Side-chain changes in a minibinder against a Katanobacteria methyltransferase

The target was a methyltransferase from Katanobacteria.

Target sequence: MNIIWVNKTREDLAQEFSGIGVEIGVEQGVFSEIICQNKNVQKLYSIDAWKSHREYRDHTHQQKLDKFYELSKIRLSPYDCELVRKFSSEAASDFMDKVLDFVYIDANHDYEHVTEDIEMWLKKVKSGGIISGHDYIRRKGQDKYYAVVQAVNDFVKANKIEELFIYRGEQPASWKFIKP

Starting sequence of the 75-residue minibinder: SPSTEELVRLFKELRRSVDRDDLSSALAAELRRIAASMSPEAARLAEQFVEGRTRRERERAMRELKDVVIEDRER

The two are predicted to dock like this:
């Protein structure tokens, strides 16, 4: 399999999207808006729980996430975009297989969660559709973002996907492959 | 201060107004009322939307108004 380096940003990747898609990990809706500004995108489902994944985190952090949800609602209101306030796995069960044209995964940074998201959402995407995500950071060290690189590379190898595109026009980079 | 639900409804209606290339007097009045409750900058952008002569001008005014609203809410 080949790694193809593209000197473009995630905004450029978003211009390759079309039809009906999903973004996992939304925060304030900034990237969701960039996707929706693409006239070829018919509908976006912006999926985020807006909930602290660590149950011991304090009330102040949850208030910040609630505010991000409120901001996302306003930011995305003029577009054909549906906010889905659920965890990724819960939201995935709402979709039939092979109905999506694209997915963009930007939620978790650890190996297991990234792998699970790719597996789950791959099923929901049509053959020839785009599987993509963020946080492809090639730096080694203590930063758990490197786990995204490992998960994506291992998945591509194990599934005999011929090409992996890395959008390195910004850091962190985005990654893309086409569902066979 | 307007609620999130009020703002969401407003921007959906503004988007529709731009797409249809029309503006009802009811929507213009609601836009002016909400914007005046927020800031002079929001009020100015609301007037730019109402008085806009092209879809492009009205869409730009809508987007700039949304940016002002979001910046205000971030604080």
């Amino acid at each position: 399999m080949n790694i193809i380096w593209v000197n473009k940003t995630r905004e450029d990747l978003a211009q390759e999207f079309s039809g009906i898609g999903v973004e996992i990990g939304v925060e304030q809706g900034v990237f969701s808006e960039i996707i929706c500004q693409n006239k070829n995108v018919q509908k976006l489902y912006s999926i985020d729980a807006w909930k602290s994944h660590r149950e011991y985190r304090d009330h102040t952090h949850q208030q910040k996430l609630d505010k991000f949800y409120e901001l996302s609602k306003i930011r995305l209101s003029p577009y054909d975009c549906e906010l889905v306030r659920k965890f990724s796995s819960e939201a995935a069960s709402d979709f039939m297989d092979k109905v999506l044209d694209f997915v963009y995964i930007d939620a978790n940074h650890d190996y297991e969660h990234v792998t699970e998201d790719i597996e789950m959402w791959l099923k929901k995407v049509k053959s020839g559709g785009i599987i993509s995500g963020h946080d492809y950071i090639r730096r080694k060290g203590q930063d758990k973002y490197y786990a995204v690189v490992q998960a994506v590379n291992d998945f591509v190898k194990a599934n005999k996907i011929e090409e992996l595109f890395i959008y390195r026009g910004e850091q962190p980079a985005s990654w893309k492959f086409i569902k066979p | 201060s307007p609620s999130t639900e009020e703002l969401v409804r407003l921007f959906k209606e503004l988007r529709r107004s731009v797409d249809r290339d029309d503006l009802s007097s009811a929507l213009a009045a609601e836009l002016r009322r909400i914007a005046a409750s927020m800031s002079p900058e929001a009020a100015r952008l609301a007037e730019q939307f109402v008085e806009g002569r092209t879809r492009r001008e009205r869409e730009r005014a809508m987007r700039e108004l949304k940016d002002v609203v979001i910046e205000d809410r971030e604080r």

All structures and binding effects described here were predicted by computation, and none was measured experimentally.

(1) The first design combined F to M at position 11 with R to Q at position 73, and predicted binding was much weaker. In binder helix 1, F11 had rested against target I74, whereas M11 only grazed target S77. In helix 4, binder Q73 kept the backbone hydrogen bond to target K67, but binder E74 lost its own. Poorer hydrophobic cover of I74 may have contributed, although the mutations were not separated.

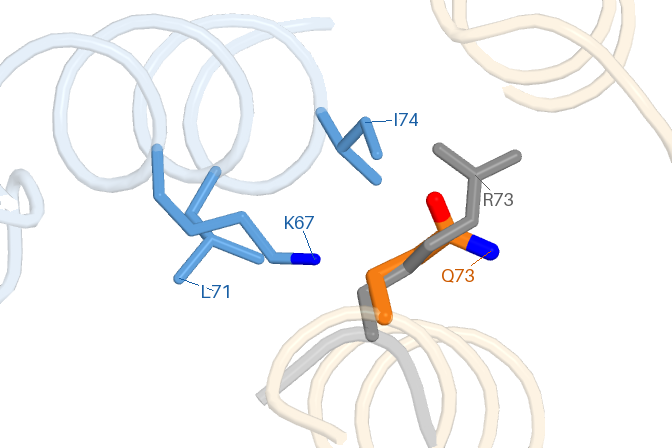
R to Q at position 73 is shown with target K67, L71 and I74, with the old side chain in gray, the new one in orange and target residues in blue. Only one of the repeated predictions is pictured each time, with dashes for its possible hydrogen bonds; the description keeps to bonds found in a majority of the models.

(2) With K to Y at position 66 and V to M at position 69, the modelled interface deteriorated sharply. Binder K66 had formed a salt bridge with target E33, hydrogen-bonded to the backbone of target R75, and lain against R75 and P78. Binder V69 had scarcely reached target I74. Tyrosine cannot supply that salt bridge, but the variant could not be placed reliably, leaving the cause uncertain.

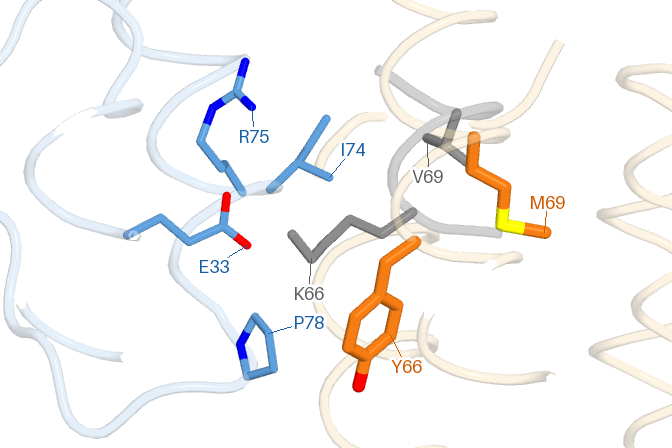
K to Y at position 66 and V to M at position 69 are shown with target E33, I74, R75 and P78.

(3) Mutating R to K at position 15 left predicted affinity essentially unchanged. Both long, positively charged side chains reached from helix 1 to target P78, which suggested that either could fill this role. The starting design remained the running best.

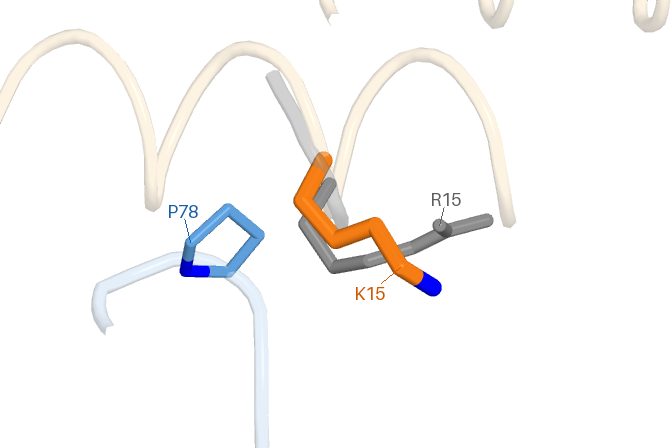
R to K at position 15 is shown beside target P78.

(4) The design carrying R to Q at position 63 was predicted to bind more tightly and became the running best. Arginine at this helix 4 site had made no stable contact, whereas glutamine hydrogen-bonded to target Y79. An amide can both donate and accept hydrogen bonds, and the new bond plausibly explained the gain in this background.

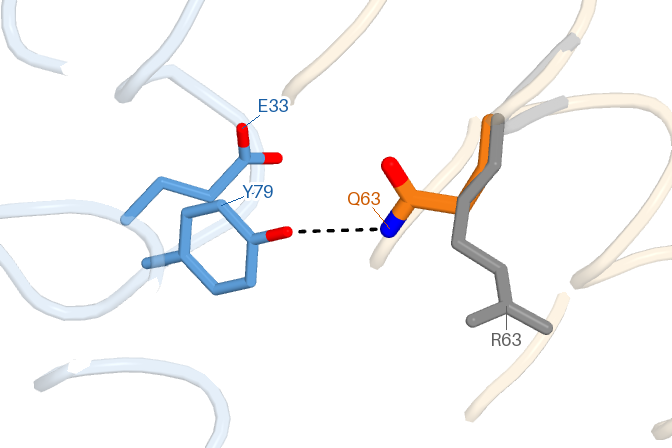
R to Q at position 63 is shown with target E33 and Y79.

(5) Pairing T to K at position 4 with R to Y at position 75 greatly decreased predicted affinity. Binder T4, in helix 1, had hydrogen-bonded to target E70 and nestled against E70, K73 and I74. The binder's terminal R75 had made a backbone hydrogen bond to target K67. Lysine might have been repelled by target K73, but no dependable model of the complex emerged to support this.

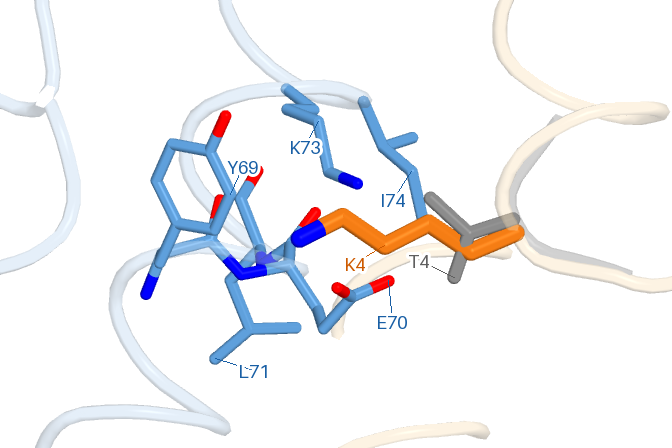
T to K at position 4 is overlaid on the earlier design's pose, with target Y69, E70, L71, K73 and I74.

(6) Together, Q to S at position 63 and I to V at position 70 were expected to hurt binding. Serine, probably too short to reach, lost the hydrogen bond to target Y79. Valine kept isoleucine's contact with target R75 and also touched I74. Elsewhere, binder K66 lost its bond to the target R75 backbone, and binder D67 came near the similarly charged target E33. Either mutation could have been responsible.

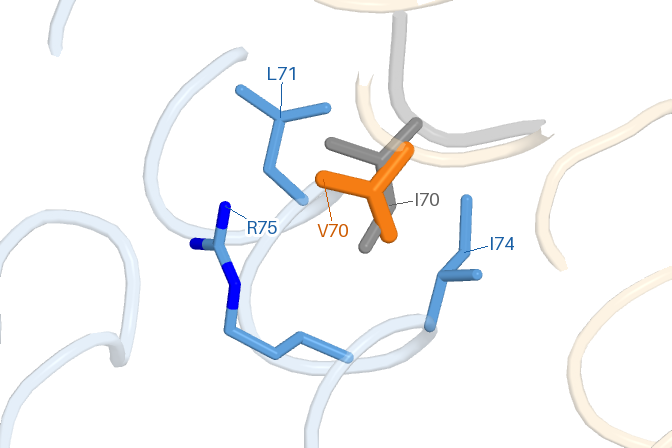
I to V at position 70 is shown with target L71, I74 and R75.

(7) After R to A at position 20, predicted binding stayed about the same, and the mutation was not kept. Neither residue at this helix 1 site engaged the target steadily. A new contact between binder R73 and target L71 brought no evident benefit.

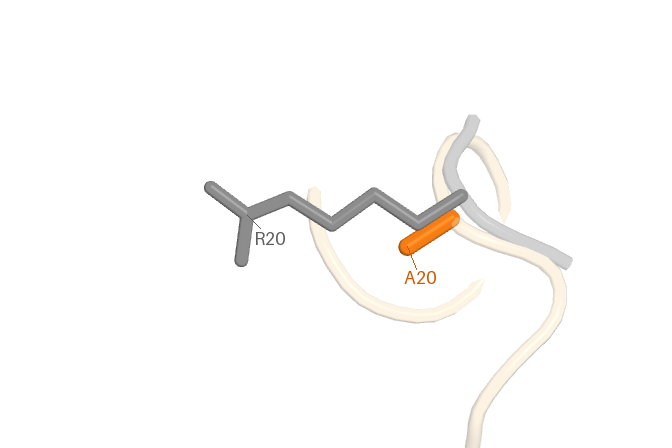
R to A at position 20 is shown, with no target residue near enough to draw.

(8) A design with R to Y at position 15 and R to D at position 75 was predicted to bind far more weakly. Binder R15 had leaned on target P78, and binder R75 had made a backbone hydrogen bond to target K67. The mutations removed two positive charges and added a negative one, but without a trustworthy binding geometry the loss could not be traced to particular contacts.

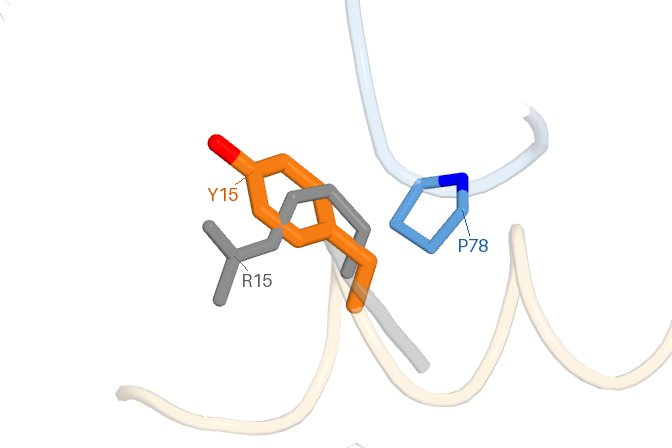
R to Y at position 15 is shown beside target P78.

(9) When R to K at position 15 was combined with R to L at position 73, the modelled interface improved, and both mutations entered the running best. Binder K15 still touched target P78. Binder L73 retained the backbone hydrogen bond to target K67 and packed against target L71, where arginine had contacted I74. The gain came even though binder E74 lost its backbone bond to target K67 and binder D67 approached target E33. Because the lysine mutation alone had been neutral in design 3, the hydrophobic pairing of the leucines was the likelier cause.

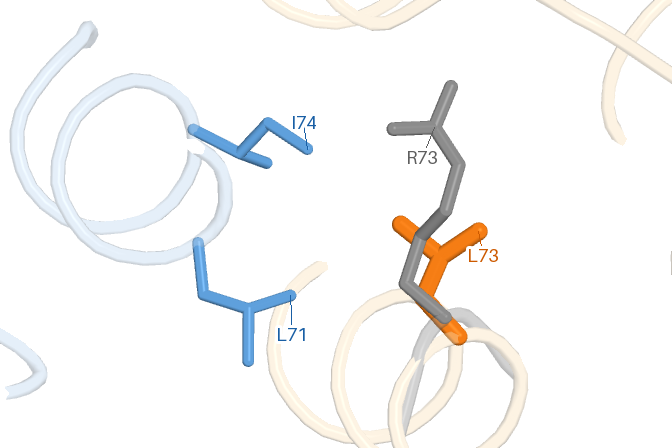
R to L at position 73 is shown with target L71 and I74.

(10) Introducing T to N at position 4 and I to D at position 70 made predicted binding much weaker. Binder T4 had engaged target E70, K73 and I74, while binder I70 had lain against target R75. Burying aspartate in place of a nonpolar side chain could be costly, as could losing the fit of threonine. Both explanations remained tentative because the variant's placement was uncertain.

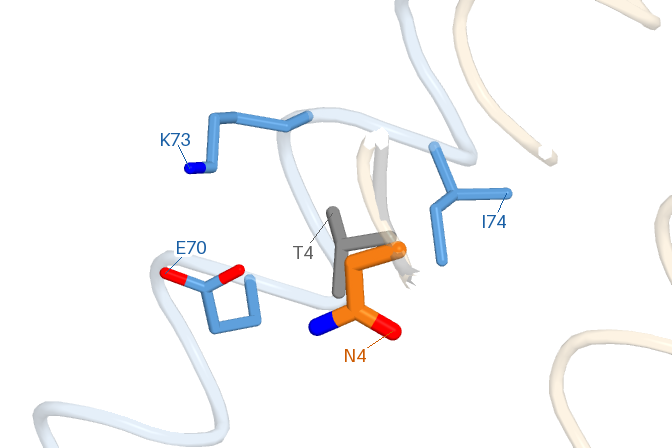
T to N at position 4 is overlaid on the earlier design's pose, with target E70, K73 and I74.

(11) Reverting Q to R at position 63 made no appreciable difference to predicted affinity, so Q63 stayed. Arginine gave up the hydrogen bond to target Y79 but now rested against target Q37. That contact, absent before design 4, may have compensated, suggesting that glutamine's advantage depended on the rest of the binder.

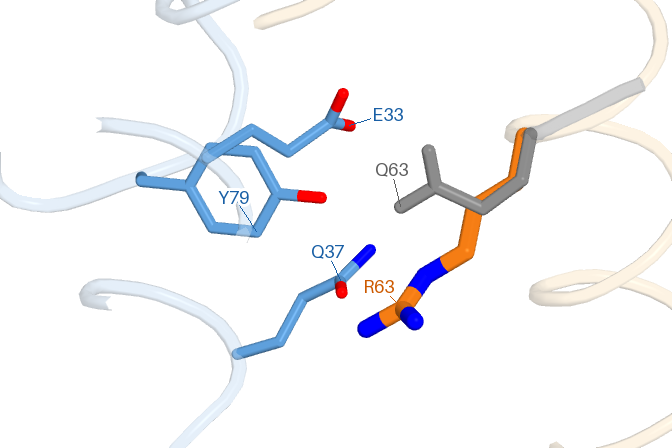
Q to R at position 63 is shown with target E33, Q37 and Y79.

(12) With L to V at position 73, the modelled interface was about as good as before, and leucine was retained. Valine preserved the backbone hydrogen bond to target K67 and the contact with L71, and also reached I74. This patch of the target appeared to accept either aliphatic side chain.

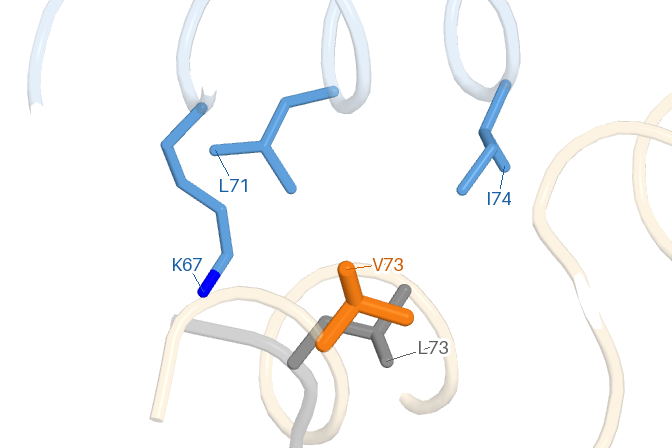
L to V at position 73 is shown with target K67, L71 and I74.

(13) The single mutation K to L at position 15 decreased predicted affinity steeply. Leucine touched target P78 just as lysine had, so the contacts did not explain the result. Since arginine and lysine had been interchangeable, positive charge or a long side chain with a polar tip may have mattered.

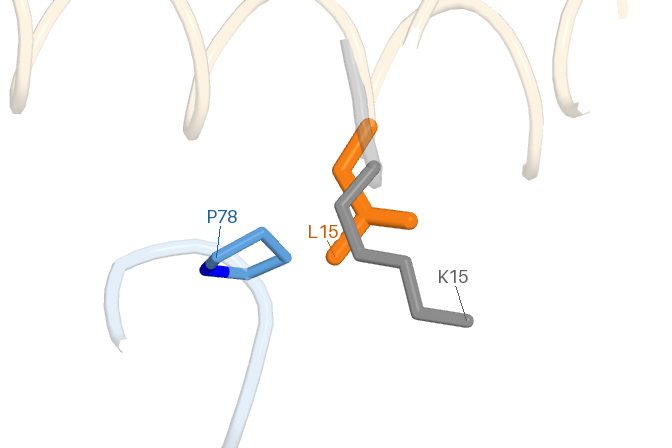
K to L at position 15 is shown beside target P78.

(14) Changing T to L at position 4 gave weaker predicted binding. Leucine still lay against target E70 and I74 but lost the hydrogen bond to E70 and the contact with K73. Nearby, binder V8 parted from target S77. In helix 4, binder K66 gained contact with target I74, and binder D67 left the vicinity of target E33. The site seemed to suit threonine's small size and hydroxyl group better than nonpolar bulk.

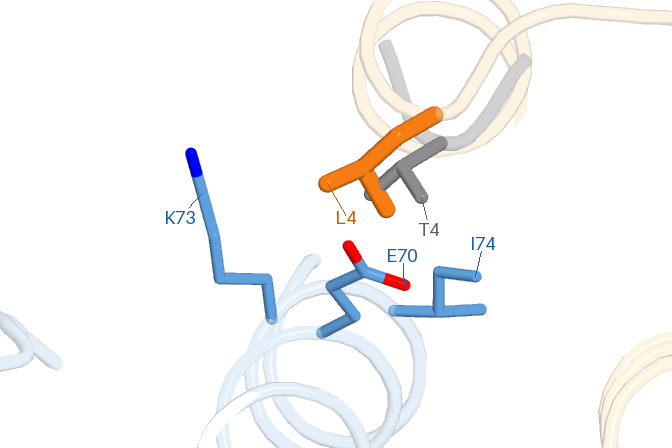
T to L at position 4 is shown with target E70, K73 and I74.

(15) The charge reversal K to E at position 66 was expected to hurt binding severely. The salt bridge with target E33 gave way to two neighbouring negative charges. Glutamate still touched target R75 but lost the bond to its backbone and the contact with P78, and binder Q63 no longer bonded to target Y79. Added packing of binder I70 against target L71 and I74 did not offset what was probably, in large part, an electrostatic penalty.

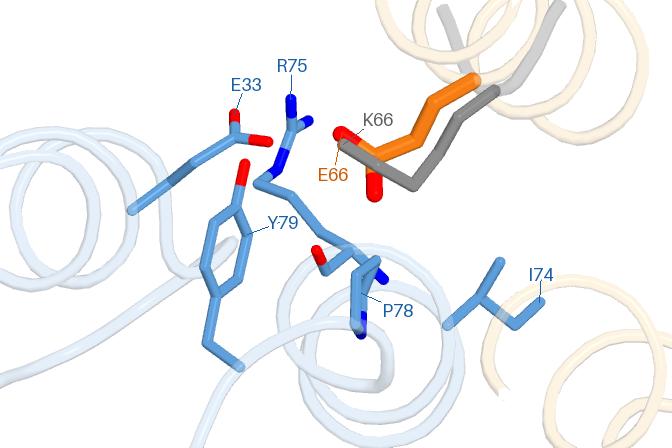
K to E at position 66 is shown with target E33, I74, R75, P78 and Y79.

(16) With F to Y at position 11 and E to Q at position 74, the binder was predicted to bind more weakly, and neither mutation was kept. Binder Y11 maintained contact with target I74, while binder Q74 stayed against target L71 and gained a hydrogen bond to target Q28. These contacts did not account for the decline. A hydroxyl beside a hydrophobic patch and the loss of a negative charge were both possible causes.

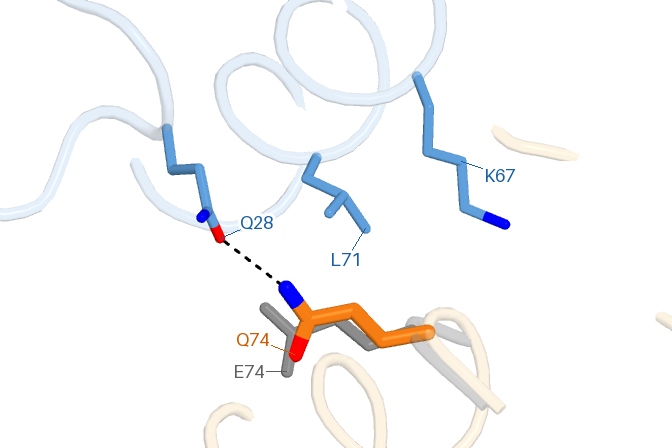
E to Q at position 74 is shown with target Q28, K67 and L71.

The best design overall was design 9, which carried R to K at position 15, R to Q at position 63 and R to L at position 73. Its predicted binding was much stronger than that of the starting design, and its interface was modelled with confidence.

Final sequence: SPSTEELVRLFKELKRSVDRDDLSSALAAELRRIAASMSPEAARLAEQFVEGRTRRERERAMQELKDVVIEDLER

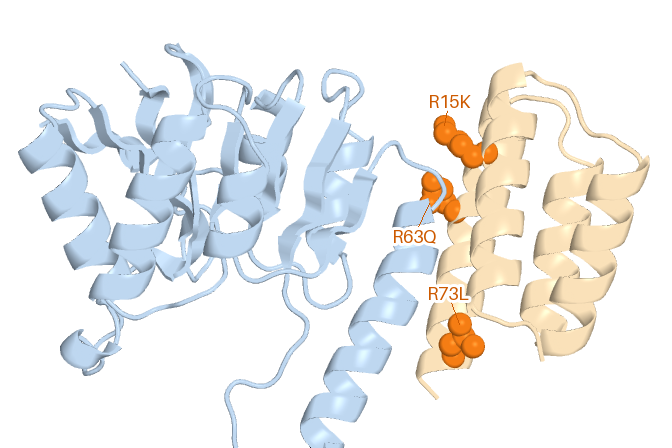
The whole final complex is shown with the target in pale blue, the binder in pale orange and the side chains that differ from the start as orange spheres.

The predictions favored a binder whose helices 1 and 4 covered the target from K67 to Y79 and reached E33. On helix 1, they favored a small hydrogen-bonding threonine at position 4 facing target E70, nonpolar L7, V8 and F11 around target I74, and lysine or arginine at position 15 beside target P78. Binder K12 rested on target S77 but, like L7 and V8, was never varied.

On helix 4, they favored a positive lysine at position 66 opposite target E33, and leucine or valine at position 73 against target L71. Glutamine at position 63 offered a hydrogen bond to target Y79, although arginine did about as well in the final background. Binder I70 and E74 completed the packing against target R75 and L71, respectively.

The clearest changes to avoid, by these predictions, were a negative charge at position 66 and leucine at position 4 or 15. Mutations at binder positions 11, 69, 70, 74 and 75 occurred only in pairs with weaker predicted binding, so they warranted caution, although their individual effects remained unresolved.